# Mutating a nanobody against ribosome-binding factor A

The residue to notice first is an arginine on a helix of the target, ringed by aspartates from the starting nanobody's CDR3. The target is ribosome-binding factor A from Lentisphaerota, and the site combines a highly charged helical face with a hydrophobic stretch of loop. All structures here are computed, and every verdict on binding comes from a prediction rather than a measurement.

Target: MAFAPDRIARVNEILKREIAAILEKENISRENTLISITKVQCSSCLKNATVYVSVYGGGPDAEDEVIQLLESKRALIQKRIAKTIVLKYTPVLRFTADRNLEEGDRVLNILRELEEEK

Starting nanobody: QVKLEESGGGLVQAGGSLRLSCAASGSISSIIIVGWFRQAPGKEREFVADILWRTGRTYYADSVKGRFTIYRDNYKNTVYLQMNSLKPEDTAVYYCNADDFYNDLDYWGQGTQVTVSS

The predicted pose of the binder on its target:
């Protein structure tokens, strides 16, 4: 039966859920700041993964500080992934800010406003 | 390699309960995640719930949260789906799925029919 979802997409979703759980269990956090894992993109060979992070609150430096925090914990996070998920490779993680969510909403609002001016 | 056998389906009145079972046999040591998907006639197969094999962490589709519970029996290599407060829209063939991402293999059962009458 050919009902299987896209396997890379499924790995991405599982990694997203599990990385979020690892941050919570290991108490990887920053005061007055909400850290959210919004998506994960693995390479096709599963050797590398980009982890997109949304940072809410914590002031103007929060985003950079959260990325630095997550990078400093990379080895711990990767070790935890290897213990909980048996993949061919434990992906090497890269953390980056997810700014595309806000940009997408802004573009949609602009289009909506243009439609209404007619 | 891995064989999945579903059971526990049947006919039940709305508001009733059923428990589905998925017994796994064969080379199961590399299975990472086990889950349930369902397909109603004329509709695409949709995700219901899954459980991460090593941690027992569970996830649910929004449409079943609070009504369905997925859990496993480590001694029997069996995953269960307890379905409570059943609705006619839960009527579907339910498929057990197990994924071995390490070997890029997935496994599906033959399905078990759940029919919820009004």
């Amino acid at each position: 039966m050919a009902f299987a979802p896209d396997r890379i997409a499924r790995v991405n979703e599982i990694l997203k859920r599990e990385i979020a759980a690892i941050l919570e269990k290991e108490n990887i956090s920053r005061e007055n700041t909400l850290i959210s894992i919004t998506k994960v993109q693995c390479s096709s060979c599963l050797k590398n993964a980009t982890v997109y992070v949304s940072v809410y609150g914590g002031g103007p430096d929060a985003e950079d500080e959260v990325i630095q925090l997550l990078e400093s914990k990379r080895a711990l996070i990767q070790k935890r992934i290897a213990k909980t998920i048996v993949l061919k490779y434990t992906p090497v993680l890269r953390f980056t800010a997810d700014r595309n969510l806000e940009e997408g909403d802004r573009v949609l609002n602009i289009l909506r406003e243009l439609e209404e001016e007619k | 390699q891995v064989k999945l056998e579903e059971s526990g389906g049947g006919l039940v009145q709305a508001g009733g309960s059923l428990r589905l079972s998925c017994a796994a046999s064969g080379s199961i040591s590399s299975i990472i995640i086990v889950g349930w998907f369902r397909q109603a006639p004329g509709k695409e197969r949709e995700f219901v719930a899954d459980i991460l094999w090593r941690t027992g962490r569970t996830y649910y589709a929004d449409s079943v949260k609070g009504r369905f519970t997925i859990y496993r029996d480590n001694y029997k290599n069996t995953v269960y789906l307890q379905m409570n407060s059943l609705k006619p829209e839960d009527t579907a063939v339910y498929y057990c799925n197990a994924d071995d991402f390490y070997n890029d293999l997935d496994y599906w059962g033959q399905g078990t029919q759940v029919t919820v009458s009004s």

Numbering is sequential along each chain, with no antibody scheme. All mutations are in the nanobody. Each mutant is built on and compared with the reference, the best design so far.

## Aspartate 106 to tyrosine

Asp106 in CDR3 forms a salt bridge with target Arg7. The prediction flags this mutation as probably neutral for affinity, so the reference stays. Tyrosine rests against target Ala4 instead. The bridge may be dispensable because other aspartates also serve that arginine.

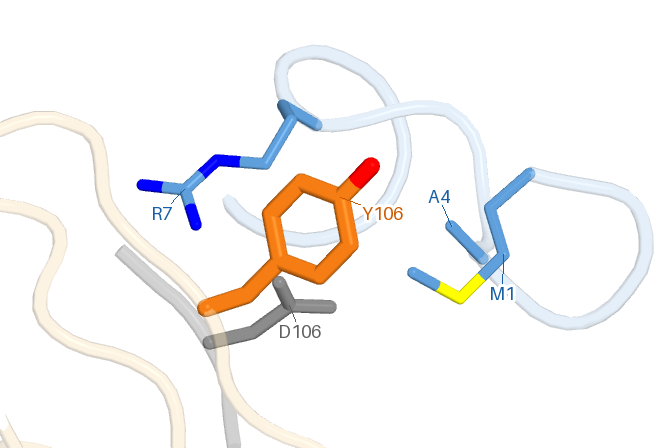
Aspartate 106 to tyrosine, with the old side chain gray, the new one orange and target Met1, Ala4 and Arg7 blue. These views use one predicted model apiece and draw its polar contacts as dashes; the text counts only contacts that most of the models share.

## Isoleucine 33 to tyrosine

Ile33 in CDR1 lies against target Ile14. Once tyrosine is introduced, the nanobody is predicted to bind more tightly, and this becomes the reference. The ring keeps the contact, and binder Leu52 now reaches target Ile14 too, while Phe101 lets go of it. The larger side chain may fill this hydrophobic patch better.

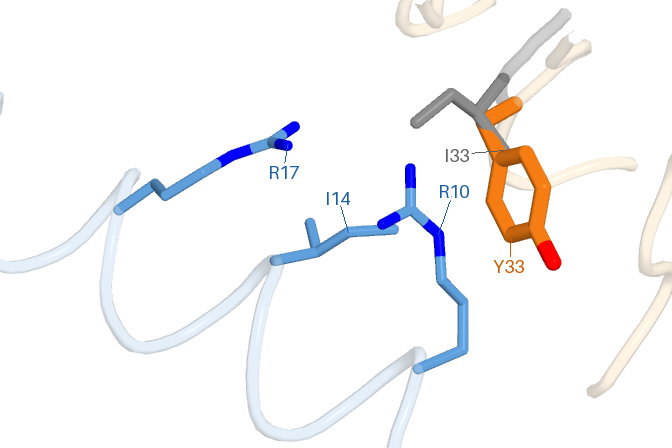
Isoleucine 33 to tyrosine, beside target Arg10, Ile14 and Arg17.

## Tyrosine 33 to alanine, tyrosine 102 to leucine

Tyr33 covers target Ile14, and Tyr102 in CDR3 meets target Leu87 and Lys88. Swapping in alanine and leucine is expected to leave a weaker binder. Ala33 hardly reaches the target, while Leu102 touches target Val86 and Lys88. Lost bulk at 33 is a plausible cause, though neither mutation is isolated.

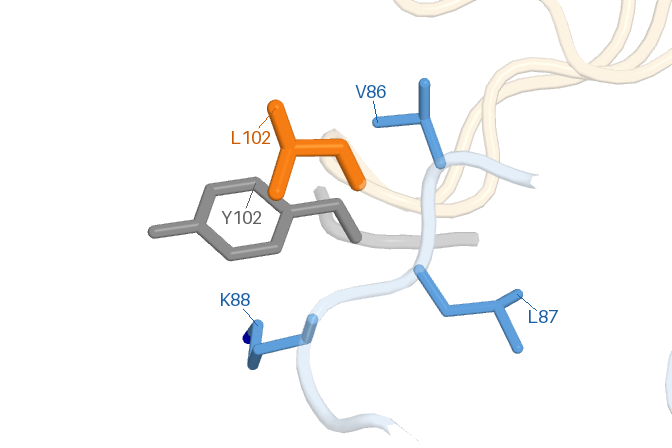
Tyrosine 102 to leucine, beside target Val86, Leu87 and Lys88.

## Aspartate 50 to glutamine, arginine 54 to proline

In CDR2, Asp50 pairs with target Arg10 and Arg17, while Arg54 bonds to the backbone of target Ala82 and touches Thr84 and Val86. Predicted affinity falls far below the reference. The model cannot place this mutant reliably, so either the missing charge or a proline-distorted loop could be responsible.

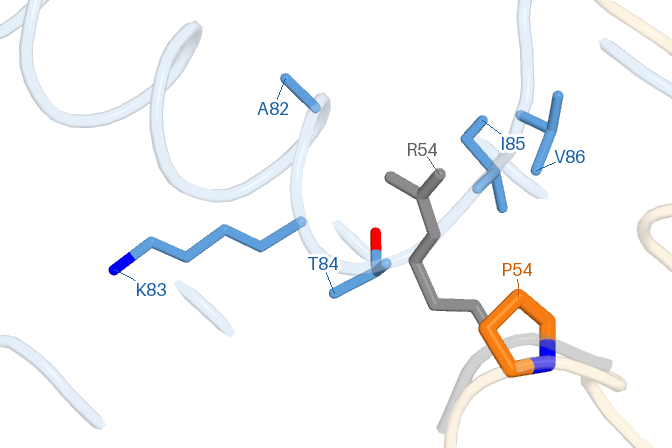
Arginine 54 to proline, overlaid on the earlier pose near target residues Ala82 through Val86.

## Aspartate 100 to asparagine

Asp100 in CDR3 only grazes target Arg7. Judged against the reference, the mutant's modelled hold is firmer, and it becomes the new reference. Asn100 makes no lasting contact, but the pose shifts: binder Tyr33 gains a hydrogen bond to the backbone of target Val86, and framework Phe37 meets target Asp6. The benefit seems indirect.

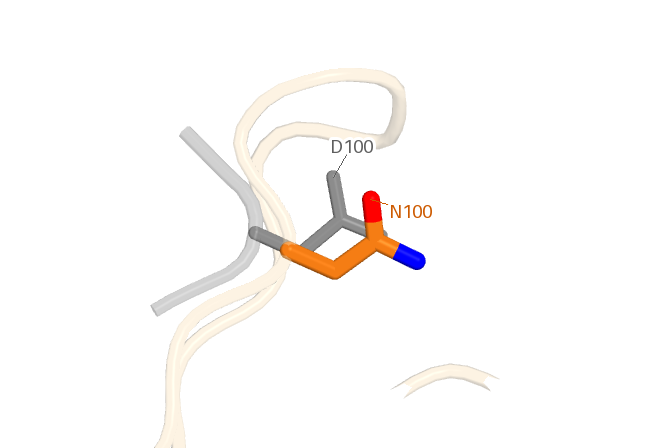
Aspartate 100 to asparagine, with no target residue near enough to draw.

## Isoleucine 32 to alanine, tyrosine 33 to valine

Both CDR1 residues touch target Val86, and Tyr33 also bonds to its backbone and contacts target Arg10 and Ile14. Under these mutations, predicted binding is far worse. Ala32 still touches target Val86, but Val33 keeps only Ile14, and the pose moves. Valine is probably too short to span helix and loop, although the alanine may contribute.

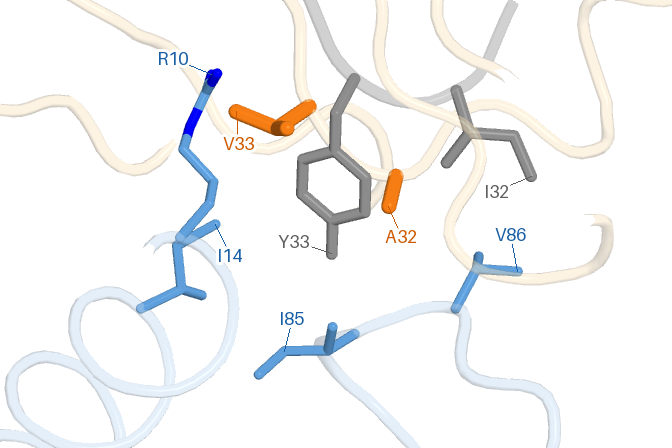
Isoleucine 32 to alanine and tyrosine 33 to valine, near target Ile14 and Val86.

## Tyrosine 33 to phenylalanine

This removes just the hydroxyl from the residue linking target Ile14 to the Val86 backbone. The prediction flags a large loss of affinity. Phe33 stays on target Ile14 but loses Arg10 and Val86. That points to the hydroxyl's hydrogen bond as an anchor in this pose.

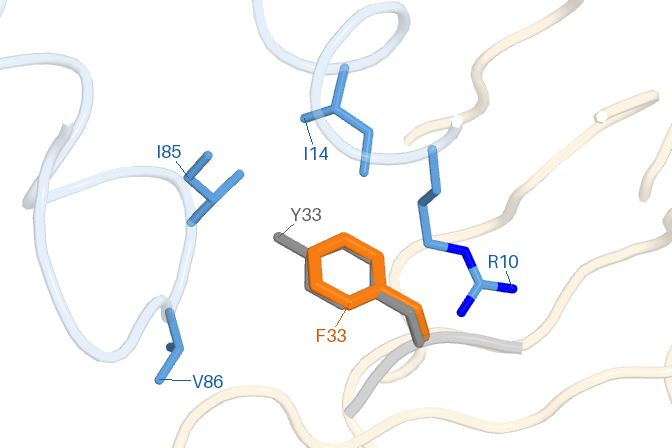
Tyrosine 33 to phenylalanine, near target Arg10, Ile14 and Val86.

## Glycine 35 to proline

Gly35 at the end of CDR1 makes only glancing contact with target Arg10. With proline in place, the nanobody is predicted to bind more weakly. Proline presses on that arginine, and binder Asn97 loses its hydrogen bonds to it. The ring may crowd a well-arranged polar pocket.

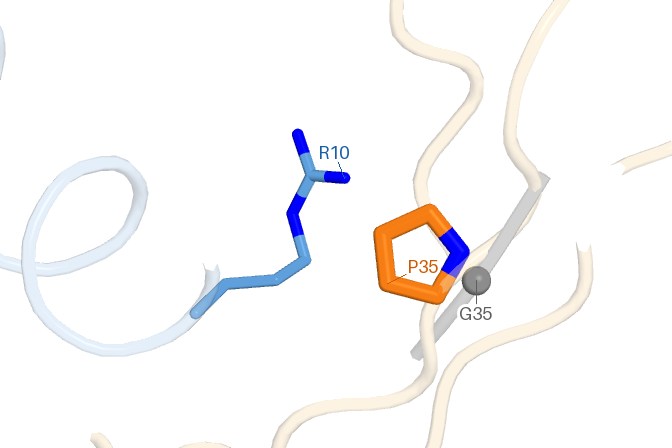
Glycine 35 to proline, beside target Arg10.

## Threonine 58 to isoleucine

Thr58 in CDR2 makes a backbone hydrogen bond with target Arg17. Swapping in isoleucine should, by prediction, weaken binding. Ile58 has no persistent target contact. Since the lost bond involves the backbone, the side chain presumably acts indirectly, perhaps through local conformation.

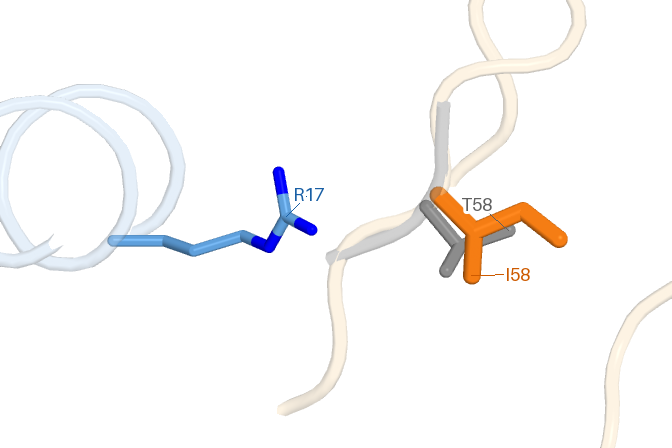
Threonine 58 to isoleucine, beside target Arg17.

## Isoleucine 32 to asparagine, valine 34 to threonine

In CDR1, Ile32 leans on target Val86 and Val34 just brushes target Arg10. Predicted affinity improves on the reference, and both mutations carry forward. The more polar replacements touch the same residues as before, so the contacts do not explain the gain.

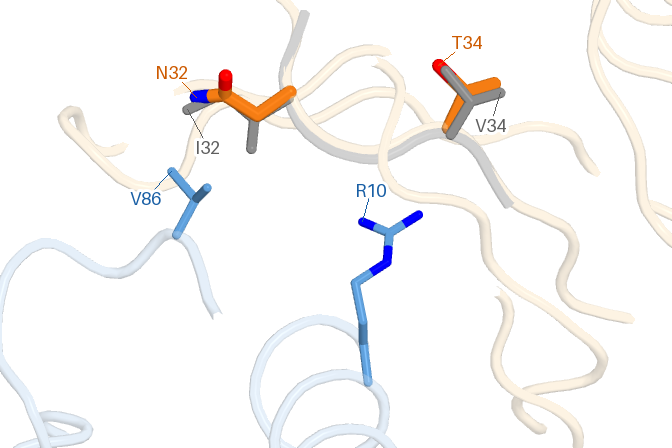
Isoleucine 32 to asparagine and valine 34 to threonine, near target Arg10 and Val86.

## Aspartate 99 to isoleucine

Asp99 in CDR3 forms salt bridges with target Arg7 and Arg10. Relative to the reference, the modelled grip is far looser. Isoleucine touches target Arg10 but cannot balance its charge, and binder Tyr33 loses target Val86 as the pose shifts. The carboxylate appears to help position the whole nanobody.

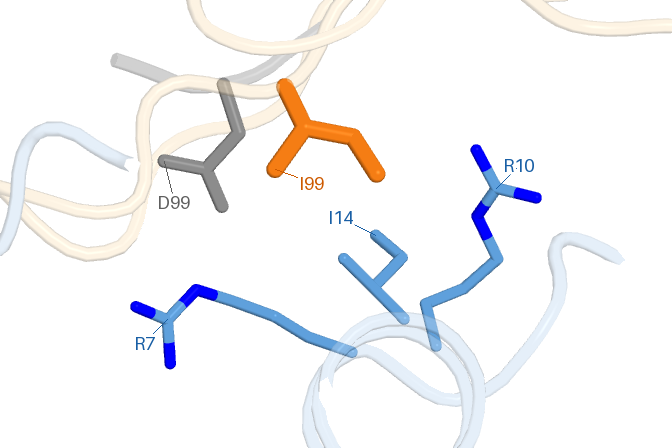
Aspartate 99 to isoleucine, near target Arg7, Arg10 and Ile14.

## Threonine 58 to phenylalanine, tyrosine 102 to phenylalanine

Thr58 bonds to target Arg17 through its backbone, and Tyr102 lies on target Val86 and Lys88. Under this pair, computed binding is worse. Phe58 keeps the bond and Phe102 adds target Leu87, so the contacts offer no explanation. Position 58 may dislike hydrophobic side chains, as the isoleucine mutant also suggests.

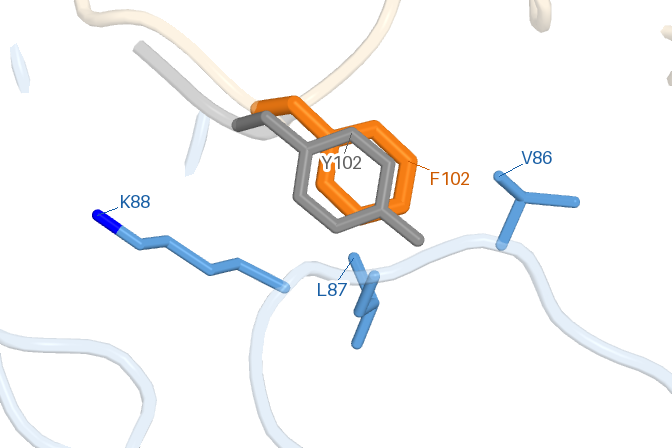
Tyrosine 102 to phenylalanine, beside target Val86, Leu87 and Lys88.

## Asparagine 32 to isoleucine, arginine 57 to tyrosine

Asn32 touches target Val86. Arg57 in CDR2 pairs with target Glu18, despite lying against the like-charged Arg17. The prediction flags a severe affinity loss and yields no trustworthy pose. Earlier references tolerate Ile32, so losing the Arg57 salt bridge is the likelier cause, though it is not tested alone.

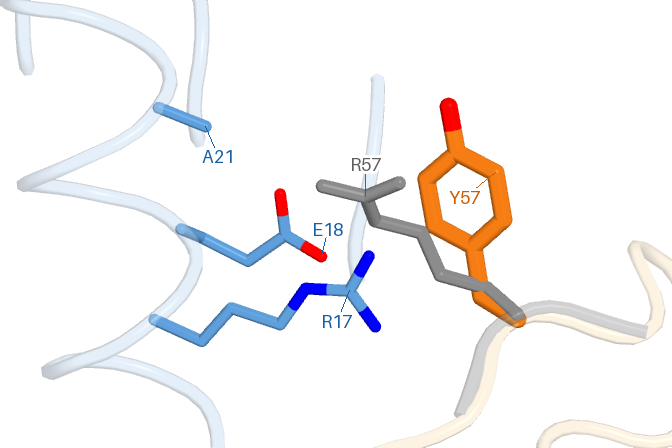
Arginine 57 to tyrosine, overlaid on the earlier pose near target Arg17, Glu18 and Ala21.

## Tyrosine 33 to phenylalanine, leucine 105 to glutamate

Tyr33 spans target Ile14 and Val86, while the backbone of Leu105 in CDR3 bonds to target Arg7. Once both are replaced, the nanobody becomes a much weaker predicted binder. Phe33 loses target Val86, Glu105 finds no steady partner, and the pose shifts. Phe33 alone is already costly, so this says little about glutamate.

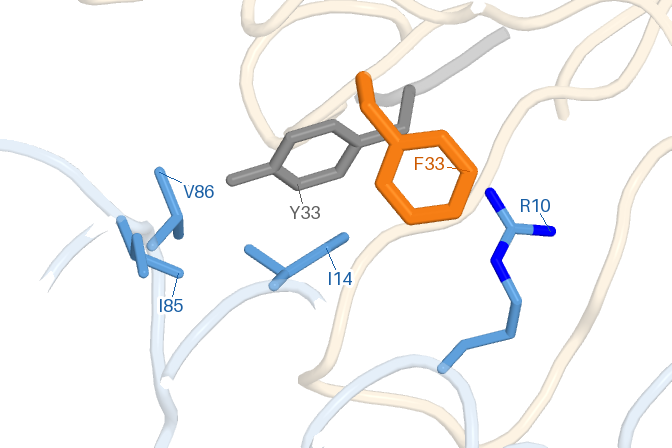
Tyrosine 33 to phenylalanine, near target Arg10, Ile14, Ile85 and Val86.

## Asparagine 100 to aspartate, tyrosine 102 to proline

Asn100 skims target Val86, and Tyr102 contacts target Val86 and Lys88. Swapping in aspartate and proline is expected to give a stronger binder, which becomes the reference. Restored Asp100 has no stable contact, and Pro102 keeps target Val86. Binder Asp104 gains a salt bridge with target Lys88 and a backbone hydrogen bond with Arg7. Proline may shape CDR3 favorably, but the credit belongs to the pair.

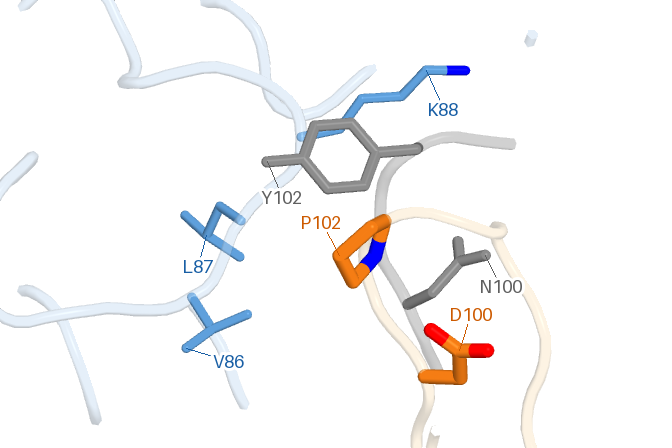
Asparagine 100 to aspartate and tyrosine 102 to proline, near target Val86, Leu87 and Lys88.

## Glycine 35 to glutamine, asparagine 97 to tryptophan

Gly35 sits at the edge of target Arg10, which Asn97 in CDR3 holds through backbone and side-chain hydrogen bonds. Predicted affinity drops steeply from the reference, and no dependable pose emerges. The larger side chains probably leave that arginine too little room.

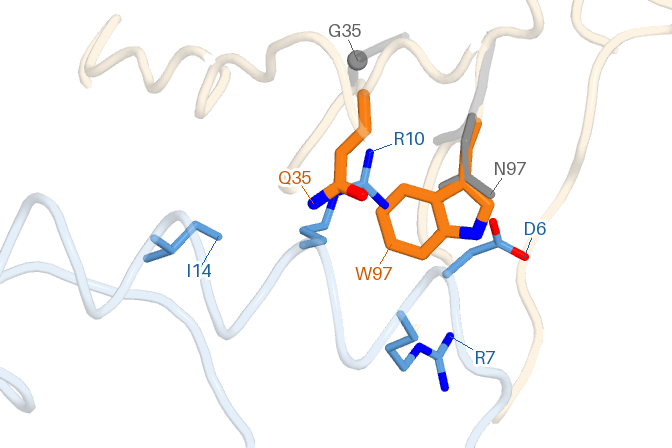
Glycine 35 to glutamine and asparagine 97 to tryptophan, overlaid on the earlier pose near target Asp6, Arg7, Arg10 and Ile14.

## Tyrosine 33 to histidine, aspartate 106 to glutamate

Tyr33 holds target Ile14 and Val86, and Asp106 pairs with target Arg7. Compared with the reference, this mutant's computed hold is looser. Both new residues make only faint contact. Position 106 tolerates tyrosine in an earlier design, so histidine's shorter reach is the stronger suspect.

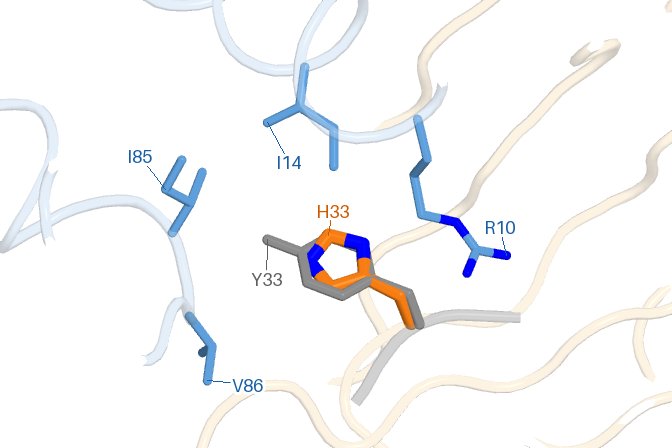
Tyrosine 33 to histidine, near target Arg10, Ile14 and Val86.

## Aspartate 99 to glycine

Asp99 still bridges target Arg7 and Arg10. With glycine here, predicted binding is far worse. Gly99 makes no consistent contact, and binder Leu105 loses its backbone bond to target Arg7. Since isoleucine also fares badly, the missing charge is the likely common cause.

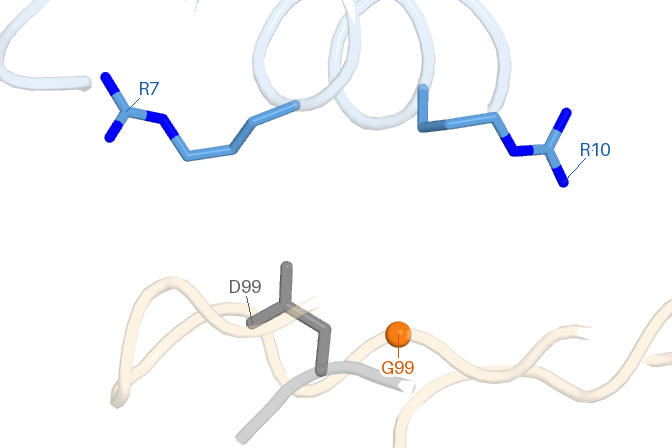
Aspartate 99 to glycine, beside target Arg7 and Arg10.

## Tyrosine 33 to phenylalanine, alongside Pro102

Tyr33 retains its contact with target Ile14 and its bond to the Val86 backbone. The prediction flags a major affinity loss for phenylalanine. The pose shifts, Phe33 lies on target Ile14 and Arg17, and the framework loses contacts with target Asp6 and Arg10. Binder Asn32 picks up a bond to the target Val86 backbone, but it apparently cannot replace the hydroxyl's.

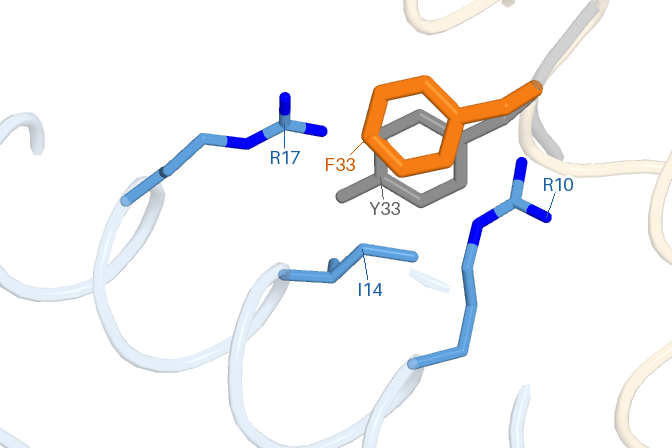
Tyrosine 33 to phenylalanine, with the old binder overlaid on the new pose near target Arg10, Ile14 and Arg17.

## What this target wants

The best design is the reference carrying Asn32, Tyr33, Thr34 and Pro102, with position 100 back to aspartate. It is predicted to bind far better than the starting nanobody, with a confidently modelled interface.

Final nanobody: QVKLEESGGGLVQAGGSLRLSCAASGSISSINYTGWFRQAPGKEREFVADILWRTGRTYYADSVKGRFTIYRDNYKNTVYLQMNSLKPEDTAVYYCNADDFPNDLDYWGQGTQVTVSS

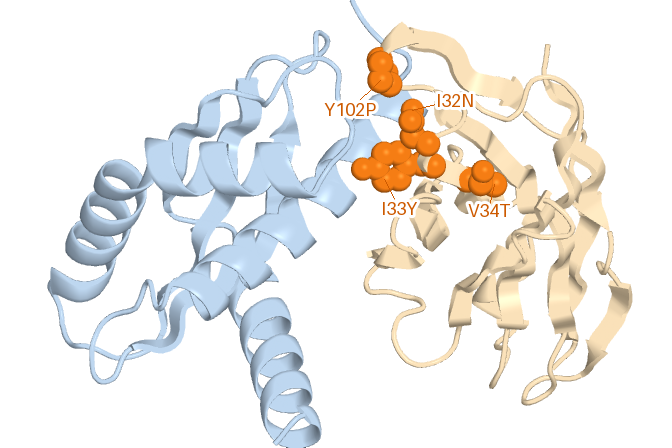
The final complex, with the target pale blue, the nanobody pale orange and side chains differing from the start as orange spheres.

The predictions most clearly favor tyrosine at binder position 33, with its ring on target Ile14 and its hydroxyl at the Val86 backbone, and aspartate at 99, between target Arg7 and Arg10. With less direct evidence, they favor Asp50, Asn97 and a small Gly35 around target Arg10, Arg57 opposite target Glu18, and Thr58 beside target Arg17.

The modelled interface also uses binder Phe101 against target Val11 and Leu87, Pro102 on target Val86, Asp104 with target Lys88, and framework Arg45 with target Asp6. Binder position 106 looks more forgiving.

The predictions argue against removing the hydroxyl at 33 or the charge at 99, putting hydrophobic side chains at 58, and crowding target Arg10.